# Side-chain swaps in an antibody Fv against a ribosome hibernation promoting factor

A surface rich in charged side chains is awkward to bind, because covering a charge strips away water that the binder must compensate for. The site on this ribosome hibernation promoting factor from Planctomycetota posed that problem: a helix bearing glutamates and a lysine, flanked by aspartate-containing loops and scattered nonpolar groups. All structures and binding outcomes described here were predicted by computation, and none came from an assay.

Target sequence: MLFTITGKHLDVTEAMKAHAEEKTAKLPRYFDGINQVEVVIEGNEGGRTSVEIIARGEHNNIFIAKEAGDDTYACIDIVVHKLQRQLRKKKQKQRNNKHIPGPSAAGIPPESEEEVA

Starting Fv: VH: QVQLVQSGAEVKKPGSSVKVSCKASGYTFTGHDISWVRQAPGQGLEYLGIILIYGSQTNYNEKFKGRVTITADKSTSTAYMELSSLRSEDTAVYYCARIGESSSPDGGGMDVWGQGTMVTVSS VL: DVVMTQSPLSLPVTLGQPASISCRSSQSLLSGDGNNYLYWFQQRPGQSPRRLIYKASNRASGVPDRFSGSGSGTDFTLKISRVEAEDVGVYYCMQHRSMTFTFGQGTKLEIK

Modelled complex:
């Protein structure tokens, strides 16, 4: 999975990068078409930060979540949880549409086990 | 010139606490993280934890969680590491080290180290 | 935690001869940005560690060109093309790919 991280009004440290990459590496478990993640960390006065994460997948699927706060690590964790919910919701919609008689001829994989953890 | 200068050697009794300072100069203090590493006599390097100076967020090695507190004072460009409930096995040289920028063409990792602070724990 | 394993732990070398130190990680250090987050440090007797190599193969500023790093994924090597007297000390690899940074055990380089 391709991973990028950029800072606005702060320098992204290797520790921030390590945390963000570890947490986002789990996203394909919820939606296996995810192939790119972009993390944007913006610094504000008083040491507050905002974190935006963009997950991109096949078929022009794009998932975006955002959080701001005083703890950058906590913000990353919260944004990843928000994305996990979006990805699970999208996958459930695909399963529901697959059950209804209609075209799912284009590249939908066979039903797979969903990891719960 | 980028520099980290640590406080002087300390002798402590078991059960007490020690607080080591690390004063940074020659760069924008909020632009880099500060990490802490120790080295017992004749032993290797052991990571303790890190503080992201910009927002004062911390992350600790699980082995030391609950005993180590890392803080920073932006107004004096100084980071601190406090170790509580000292034991004889905590006798070591304690280093602070600056973490390089993720996108820097010169690097990353622990790019600048303090001179070290000897902490001796004995009865 | 990512476990870092160095070999050899003790490395006696004749002056002017090459030296090679191996470092293995229990997990891949290759990031999705294409870099390996592996670092080499030198600690001379009585001194603080100093960075020699960053991101597996890049020499830090002021490090002589007789030092080189190589490798990717889980296997990494530090080489000294011709050992000099000032190279005596302990060499550490470190990984920074994971949130908890970890060091190898160290390799003590001695002249003889």
């Amino acid at each position: 999975m391709l991973f990028t991280i950029t800072g606005k009004h702060l320098d992204v440290t290797e520790a921030m990068k390590a945390h963000a990459e570890e947490k986002t590496a789990k996203l394909p478990r919820y939606f296996d078409g995810i192939n790119q993640v972009e993390v944007v960390i913006e610094g504000n006065e008083g040491g507050r930060t905002s974190v935006e994460i963009i997950a991109r997948g096949e078929h022009n699927n794009i998932f975006i979540a955002k959080e701001a706060g005083d703890d950058t690590y906590a913000c990353i964790d919260i944004v990843v949880h928000k994305l996990q919910r979006q990805l699970r919701k999208k996958k459930q919609k695909q399963r529901n549409n697959k059950h209804i008689p209609g075209p799912s001829a284009a590249g939908i994989p066979p039903e797979s086990e969903e990891e719960v953890a | 010139q980028v520099q980290l200068v640590q406080s002087g050697a300390e002798v402590k009794k078991p059960g007490s606490s020690v607080k080591v300072s690390c004063k940074a100069s020659g760069y924008t203090f909020t632009g880099h993280d500060i990490s802490w590493v120790r080295q017992a006599p004749g032993q290797g390097l052991e990571y303790l934890g890190i503080i992201l100076i910009y927002g004062s967020q911390t992350n600790y090695n699980e082995k030391f969680k609950g005993r180590v507190t890392i803080t920073a004072d932006k107004s004096t460009s100084t980071a601190y590491m406090e170790l509580s409930s000292l034991r004889s096995e905590d006798t070591a040289v304690y280093y602070c080290a600056r973490i390089g920028e993720s996108s820097s063409p010169d690097g990353g990792g622990m790019d600048v180290w303090g001179q070290g602070t000897m902490v001796t724990v004995s009865s | 935690d990512v476990v870092m394993t160095q070999s050899p732990l003790s490395l006696p070398v004749t002056l002017g001869q090459p030296a090679s130190i191996s470092c293995r990680s229990s997990q891949s250090l290759l990031s999705g940005d294409g870099n390996n987050y592996l670092y080499w440090f030198q600690q001379r007797p009585g001194q603080s560690p100093r960075r020699l190599i960053y991101k597996a193969s890049n020499r830090a500023s002021g490090v002589p060109d007789r030092f080189s790093g190589s490798g990717s994924g889980t296997d990494f090597t530090l080489k000294i093309s011709r050992v000099e007297a000032e190279d005596v000390g302990v060499y550490y690899c470190m990984q920074h790919r994971s949130m908890t940074f970890t060091f190898g055990q160290g390799t003590k380089l001695e002249i003889k």

Residues are numbered sequentially along each chain, not by an antibody convention. Binder residues carry the prefix VH or VL, and unprefixed residues belong to the target.

## VH E101L

The first candidate put leucine in place of VH Glu101, a CDR-H3 residue that lay against Asp11 and brought like charges together. The swap was predicted to be beneficial, and this candidate became the baseline. Leucine still rested on Asp11, so the gain probably came from removing repulsion while preserving contact.

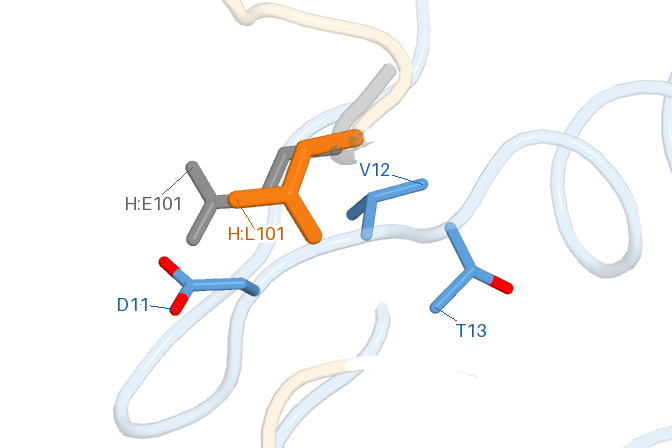
VH E101L beside Asp11, Val12 and Thr13, with the old side chain in gray, the new one in orange and target residues in blue. Here and below, any dashes link polar atoms that lie close in one sampled model; the text follows the consensus of the predictions, so the two can differ.

## VL G32V

In CDR-L1, the backbone of VL Gly32 hydrogen-bonded to Glu21 and to the backbone of Phe3. With valine there, the Fv was far less likely to bind, by the model, and the baseline stood. No reliable placement on the target emerged, leaving no contacts to interpret. A branched side chain may not have fitted so close to the target, or the loop may have needed a conformation favored by glycine.

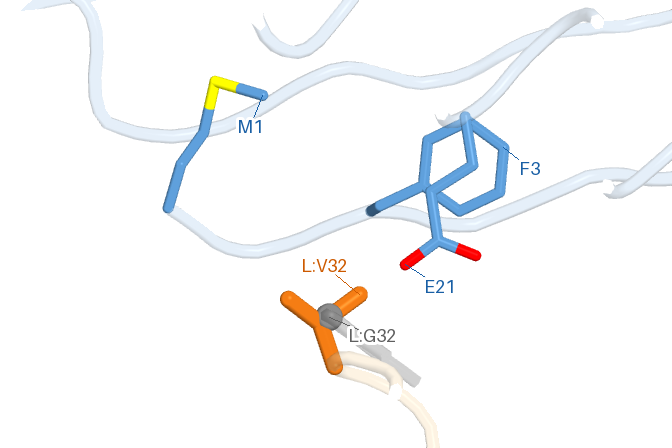
VL G32V with Met1, Phe3 and Glu21 of the target.

## VL Y39L

VL Tyr39, which hydrogen-bonded to Glu14 on the helix, was changed to leucine. This swap was expected to hurt and was dropped. Leucine made no lasting target contact, and VL Tyr37 and VL His96 stopped touching Glu14, although the VH Gly108 backbone gained a hydrogen bond to it. A poorer polar environment around the glutamate was a plausible cause.

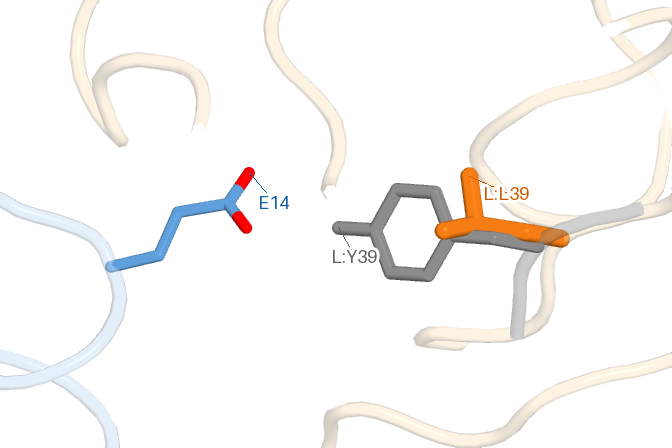
VL Y39L and the target's Glu14.

## VH S102V

Valine next replaced VH Ser102 of CDR-H3, which touched Val12 and Glu14 and formed a main-chain hydrogen bond with Val12. The modelled interaction got stronger, and the swap was carried forward. Valine kept those contacts and also reached Lys17, while VH Gly100 gained a backbone hydrogen bond with Glu14. Its extra nonpolar surface and preference for extended backbones may have helped seat the loop.

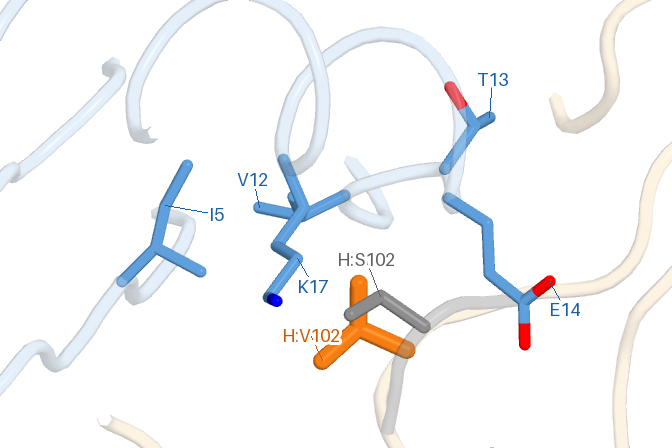
VH S102V among Val12, Thr13, Glu14 and Lys17.

## VL S31T

VL Ser31 in CDR-L1 hydrogen-bonded to Lys17 and Glu21, a helical turn apart. Changing it to threonine was predicted to be strongly deleterious, so serine stayed. Threonine preserved these bonds and pressed against Glu21, but the VL Met99 backbone lost its bond to Glu22. The contacts hardly explained so large a penalty, though the added methyl group may have crowded a tight site.

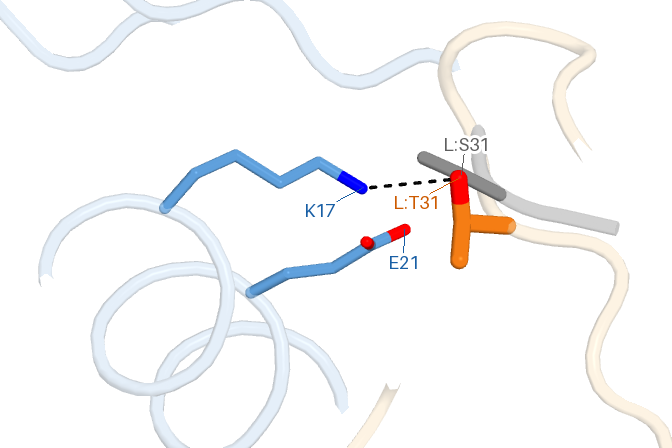
VL S31T next to Lys17 and Glu21.

## VL S31M

Another candidate exchanged the same serine, with its bonds to Lys17 and Glu21, for methionine. The modelled interaction got much weaker, and the baseline was unchanged. Methionine touched Glu21 without hydrogen bonding, and the salt bridge from VL Arg97 to Glu21 disappeared, although VL Tyr37 picked up a bond to Lys17. Together with the threonine result, this suggested little room for anything larger than serine.

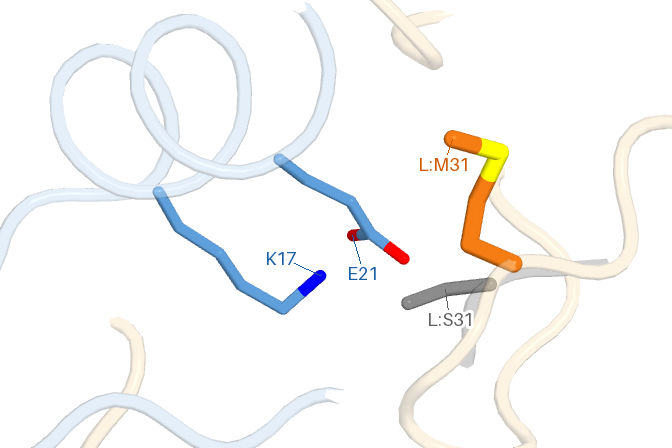
VL S31M next to Lys17 and Glu21.

## VL H96I

In the baseline, VL His96 of CDR-L3 lay against Glu14 and Ala15. Isoleucine at this position was predicted to be advantageous and was retained. It touched only Glu14, but its neighbors engaged further: VL Arg97 settled against Glu21, and VL Ser98 hydrogen-bonded to Glu22. Elsewhere, VH Gln57 gained a bond to Thr72, while some contact with Ala18 and Tyr73 was lost. The benefit may therefore have been indirect, arising from how the loop sat along the helix.

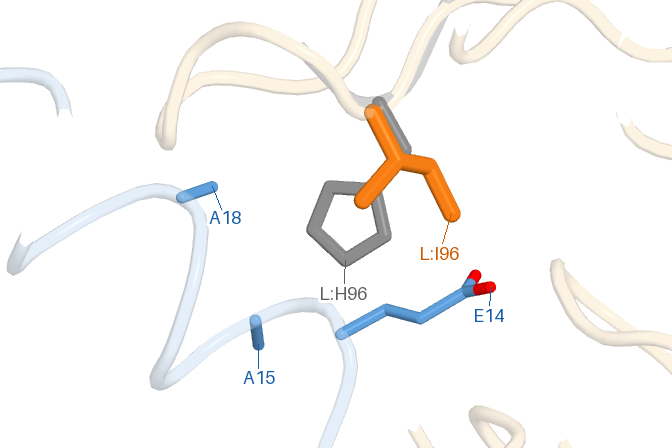
VL H96I with Glu14, Ala15 and Ala18.

## VL Y39N

VL Tyr39, still hydrogen-bonded to Glu14, was now swapped for asparagine. The change was predicted to be neutral and was not adopted. Asparagine had no persistent target contact, and VL Lys55 lost its salt bridge to Glu14, while VH Ile99 came against that glutamate. Loss of the tyrosine's bond thus could not alone explain the leucine result. A polar replacement may have suited the charged surroundings better, although the two swaps were made on different baselines.

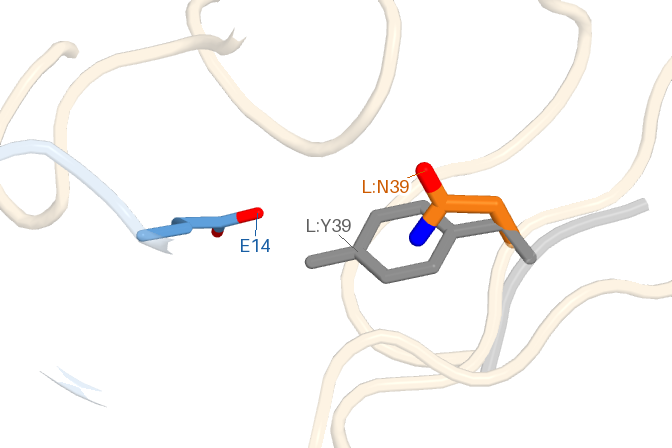
VL Y39N and the target's Glu14.

## VH D33S

Serine was substituted for VH Asp33 in CDR-H1, which rested on Thr13 and hydrogen-bonded to it. By the model, this candidate was less likely to bind, and aspartate was kept. Serine only grazed Thr13, and the backbone bond between VH Gly100 and Glu14 was among the other contacts lost. Serine was probably too short to stand in for the carboxylate as a hydrogen-bond acceptor.

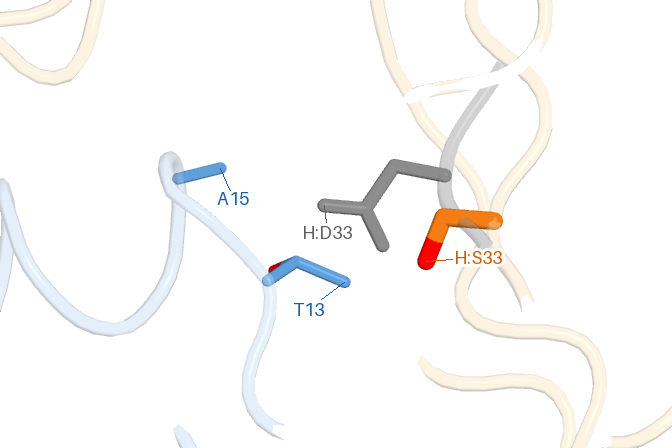
VH D33S near Thr13 and Ala15.

## VH Y54N

VH Tyr54 in CDR-H2 lay across Leu10, Gly43, Gly47 and Thr49 and hydrogen-bonded to the Asn44 backbone. A swap to asparagine was predicted to be tolerated, with no gain to displace the baseline. The smaller residue merely brushed Leu10, Gly47 and Thr49. VH Gln57 lost its bonds to Asp70 and Thr72, while VH Leu52 regained contact with Tyr73. The ring apparently contributed less than its broad footprint implied.

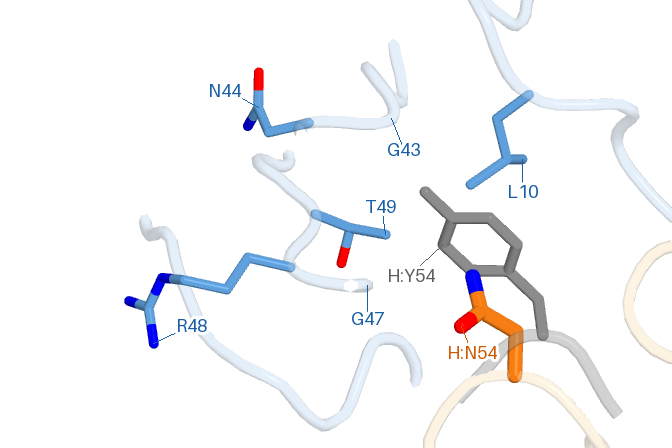
VH Y54N with Leu10, Gly43, Asn44, Gly47 and Thr49.

## VH Y54F

Phenylalanine at the same position removed only the hydroxyl from the tyrosine that had bonded to Asn44. This was expected neither to help nor to hurt, and tyrosine remained. The ring still covered Leu10, Gly43, Gly47 and Thr49. The missing hydrogen bond seemed to be worth little, perhaps because water could replace it.

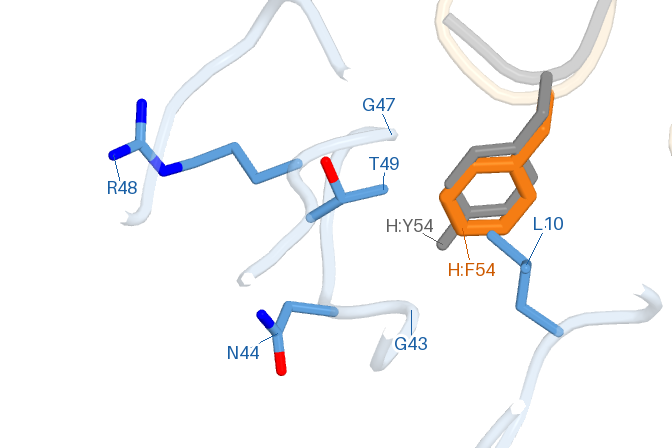
VH Y54F with Leu10, Gly43, Asn44, Gly47 and Thr49.

## VL M99F

VL Met99 of CDR-L3 touched Ala15, His19 and Tyr73, and its backbone hydrogen-bonded to Glu22. Replacing it with phenylalanine left the modelled interaction about as strong, so the baseline held. The ring met the same patch, the Glu22 bond was lost, and VH Leu52 gained contact with Tyr73. Either large hydrophobic side chain appeared able to cover this surface.

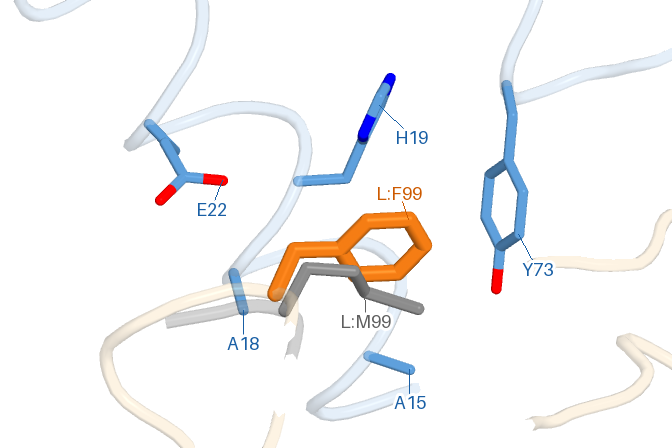
VL M99F among Ala15, Ala18, His19, Glu22 and Tyr73.

## VH Y54S

This candidate cut VH Tyr54 down to serine, removing the side chain that spanned Leu10 and the strand residues around Asn44. The swap was predicted to be neutral and was not carried forward. Serine held no stable contact with the target, which reinforced the inference that this position added little to predicted binding.

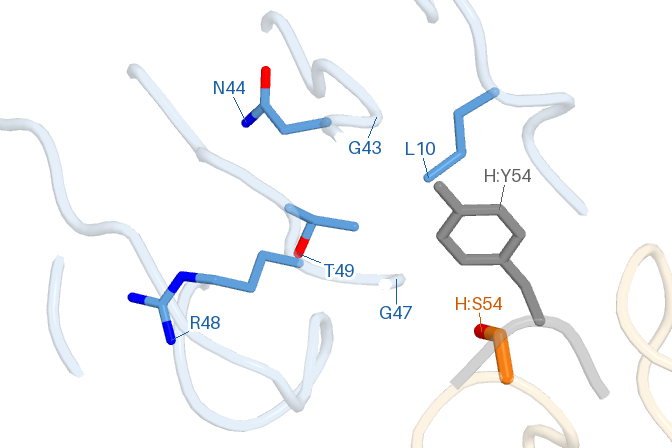
VH Y54S with Leu10, Gly43, Asn44, Gly47 and Thr49.

## VH G31D

Aspartate was introduced at VH Gly31 of CDR-H1, which had only skimmed Asp11 and Thr13. The candidate was about as likely to bind as the baseline, by the model, and glycine was kept. The new carboxylate sat near Asp11, while VH Leu52 and VL Met99 gained contact with Tyr73 and Ala18, respectively. Water may have screened the repulsion at this edge of the interface, or the added contacts may have offset it.

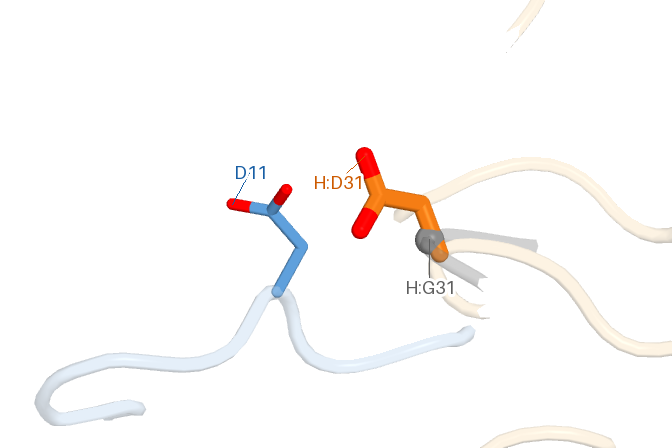
VH G31D and the target's Asp11.

## VH E101L, VH S102V and VL H96I together

The best candidate carried these three swaps and was, by the model, far more likely to bind than the starting Fv. Its interface was predicted with confidence.

Final Fv: VH: QVQLVQSGAEVKKPGSSVKVSCKASGYTFTGHDISWVRQAPGQGLEYLGIILIYGSQTNYNEKFKGRVTITADKSTSTAYMELSSLRSEDTAVYYCARIGLVSSPDGGGMDVWGQGTMVTVSS VL: DVVMTQSPLSLPVTLGQPASISCRSSQSLLSGDGNNYLYWFQQRPGQSPRRLIYKASNRASGVPDRFSGSGSGTDFTLKISRVEAEDVGVYYCMQIRSMTFTFGQGTKLEIK

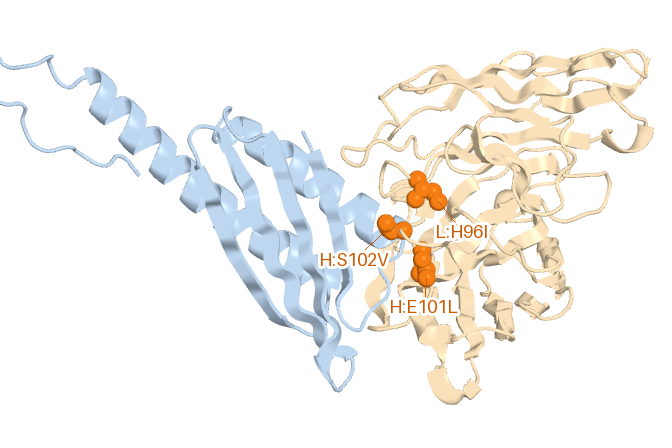
The whole final complex, with the target in pale blue, the binder in pale orange and side chains that differ from the start as orange spheres.

## What the predictions favored

The favored interface centered on the target stretch from Asp11 to Glu22. Despite the charge there, the predictions preferred branched aliphatic residues at VH Leu101, VH Val102 and VL Ile96, set against the side chains of Asp11, Glu14 and Lys17 while the CDR-H3 backbone supplied hydrogen bonds. They also favored closely fitted polar contacts: VH Asp33 at Thr13, the small hydroxyl side chain of VL Ser31 at Lys17 and Glu21, and the backbone of VL Gly32 at Phe3 and Glu21.

Other positions were more permissive. VL position 39 accepted tyrosine or asparagine, VL position 99 took methionine or phenylalanine, and VH position 54 tolerated every replacement tried.

The changes most strongly disfavored were those adding bulk at VL positions 31 and 32. The predictions also argued against leucine at VL position 39, serine at VH position 33 and glutamate facing Asp11 from VH position 101, although an acid near the same aspartate was tolerated at VH position 31.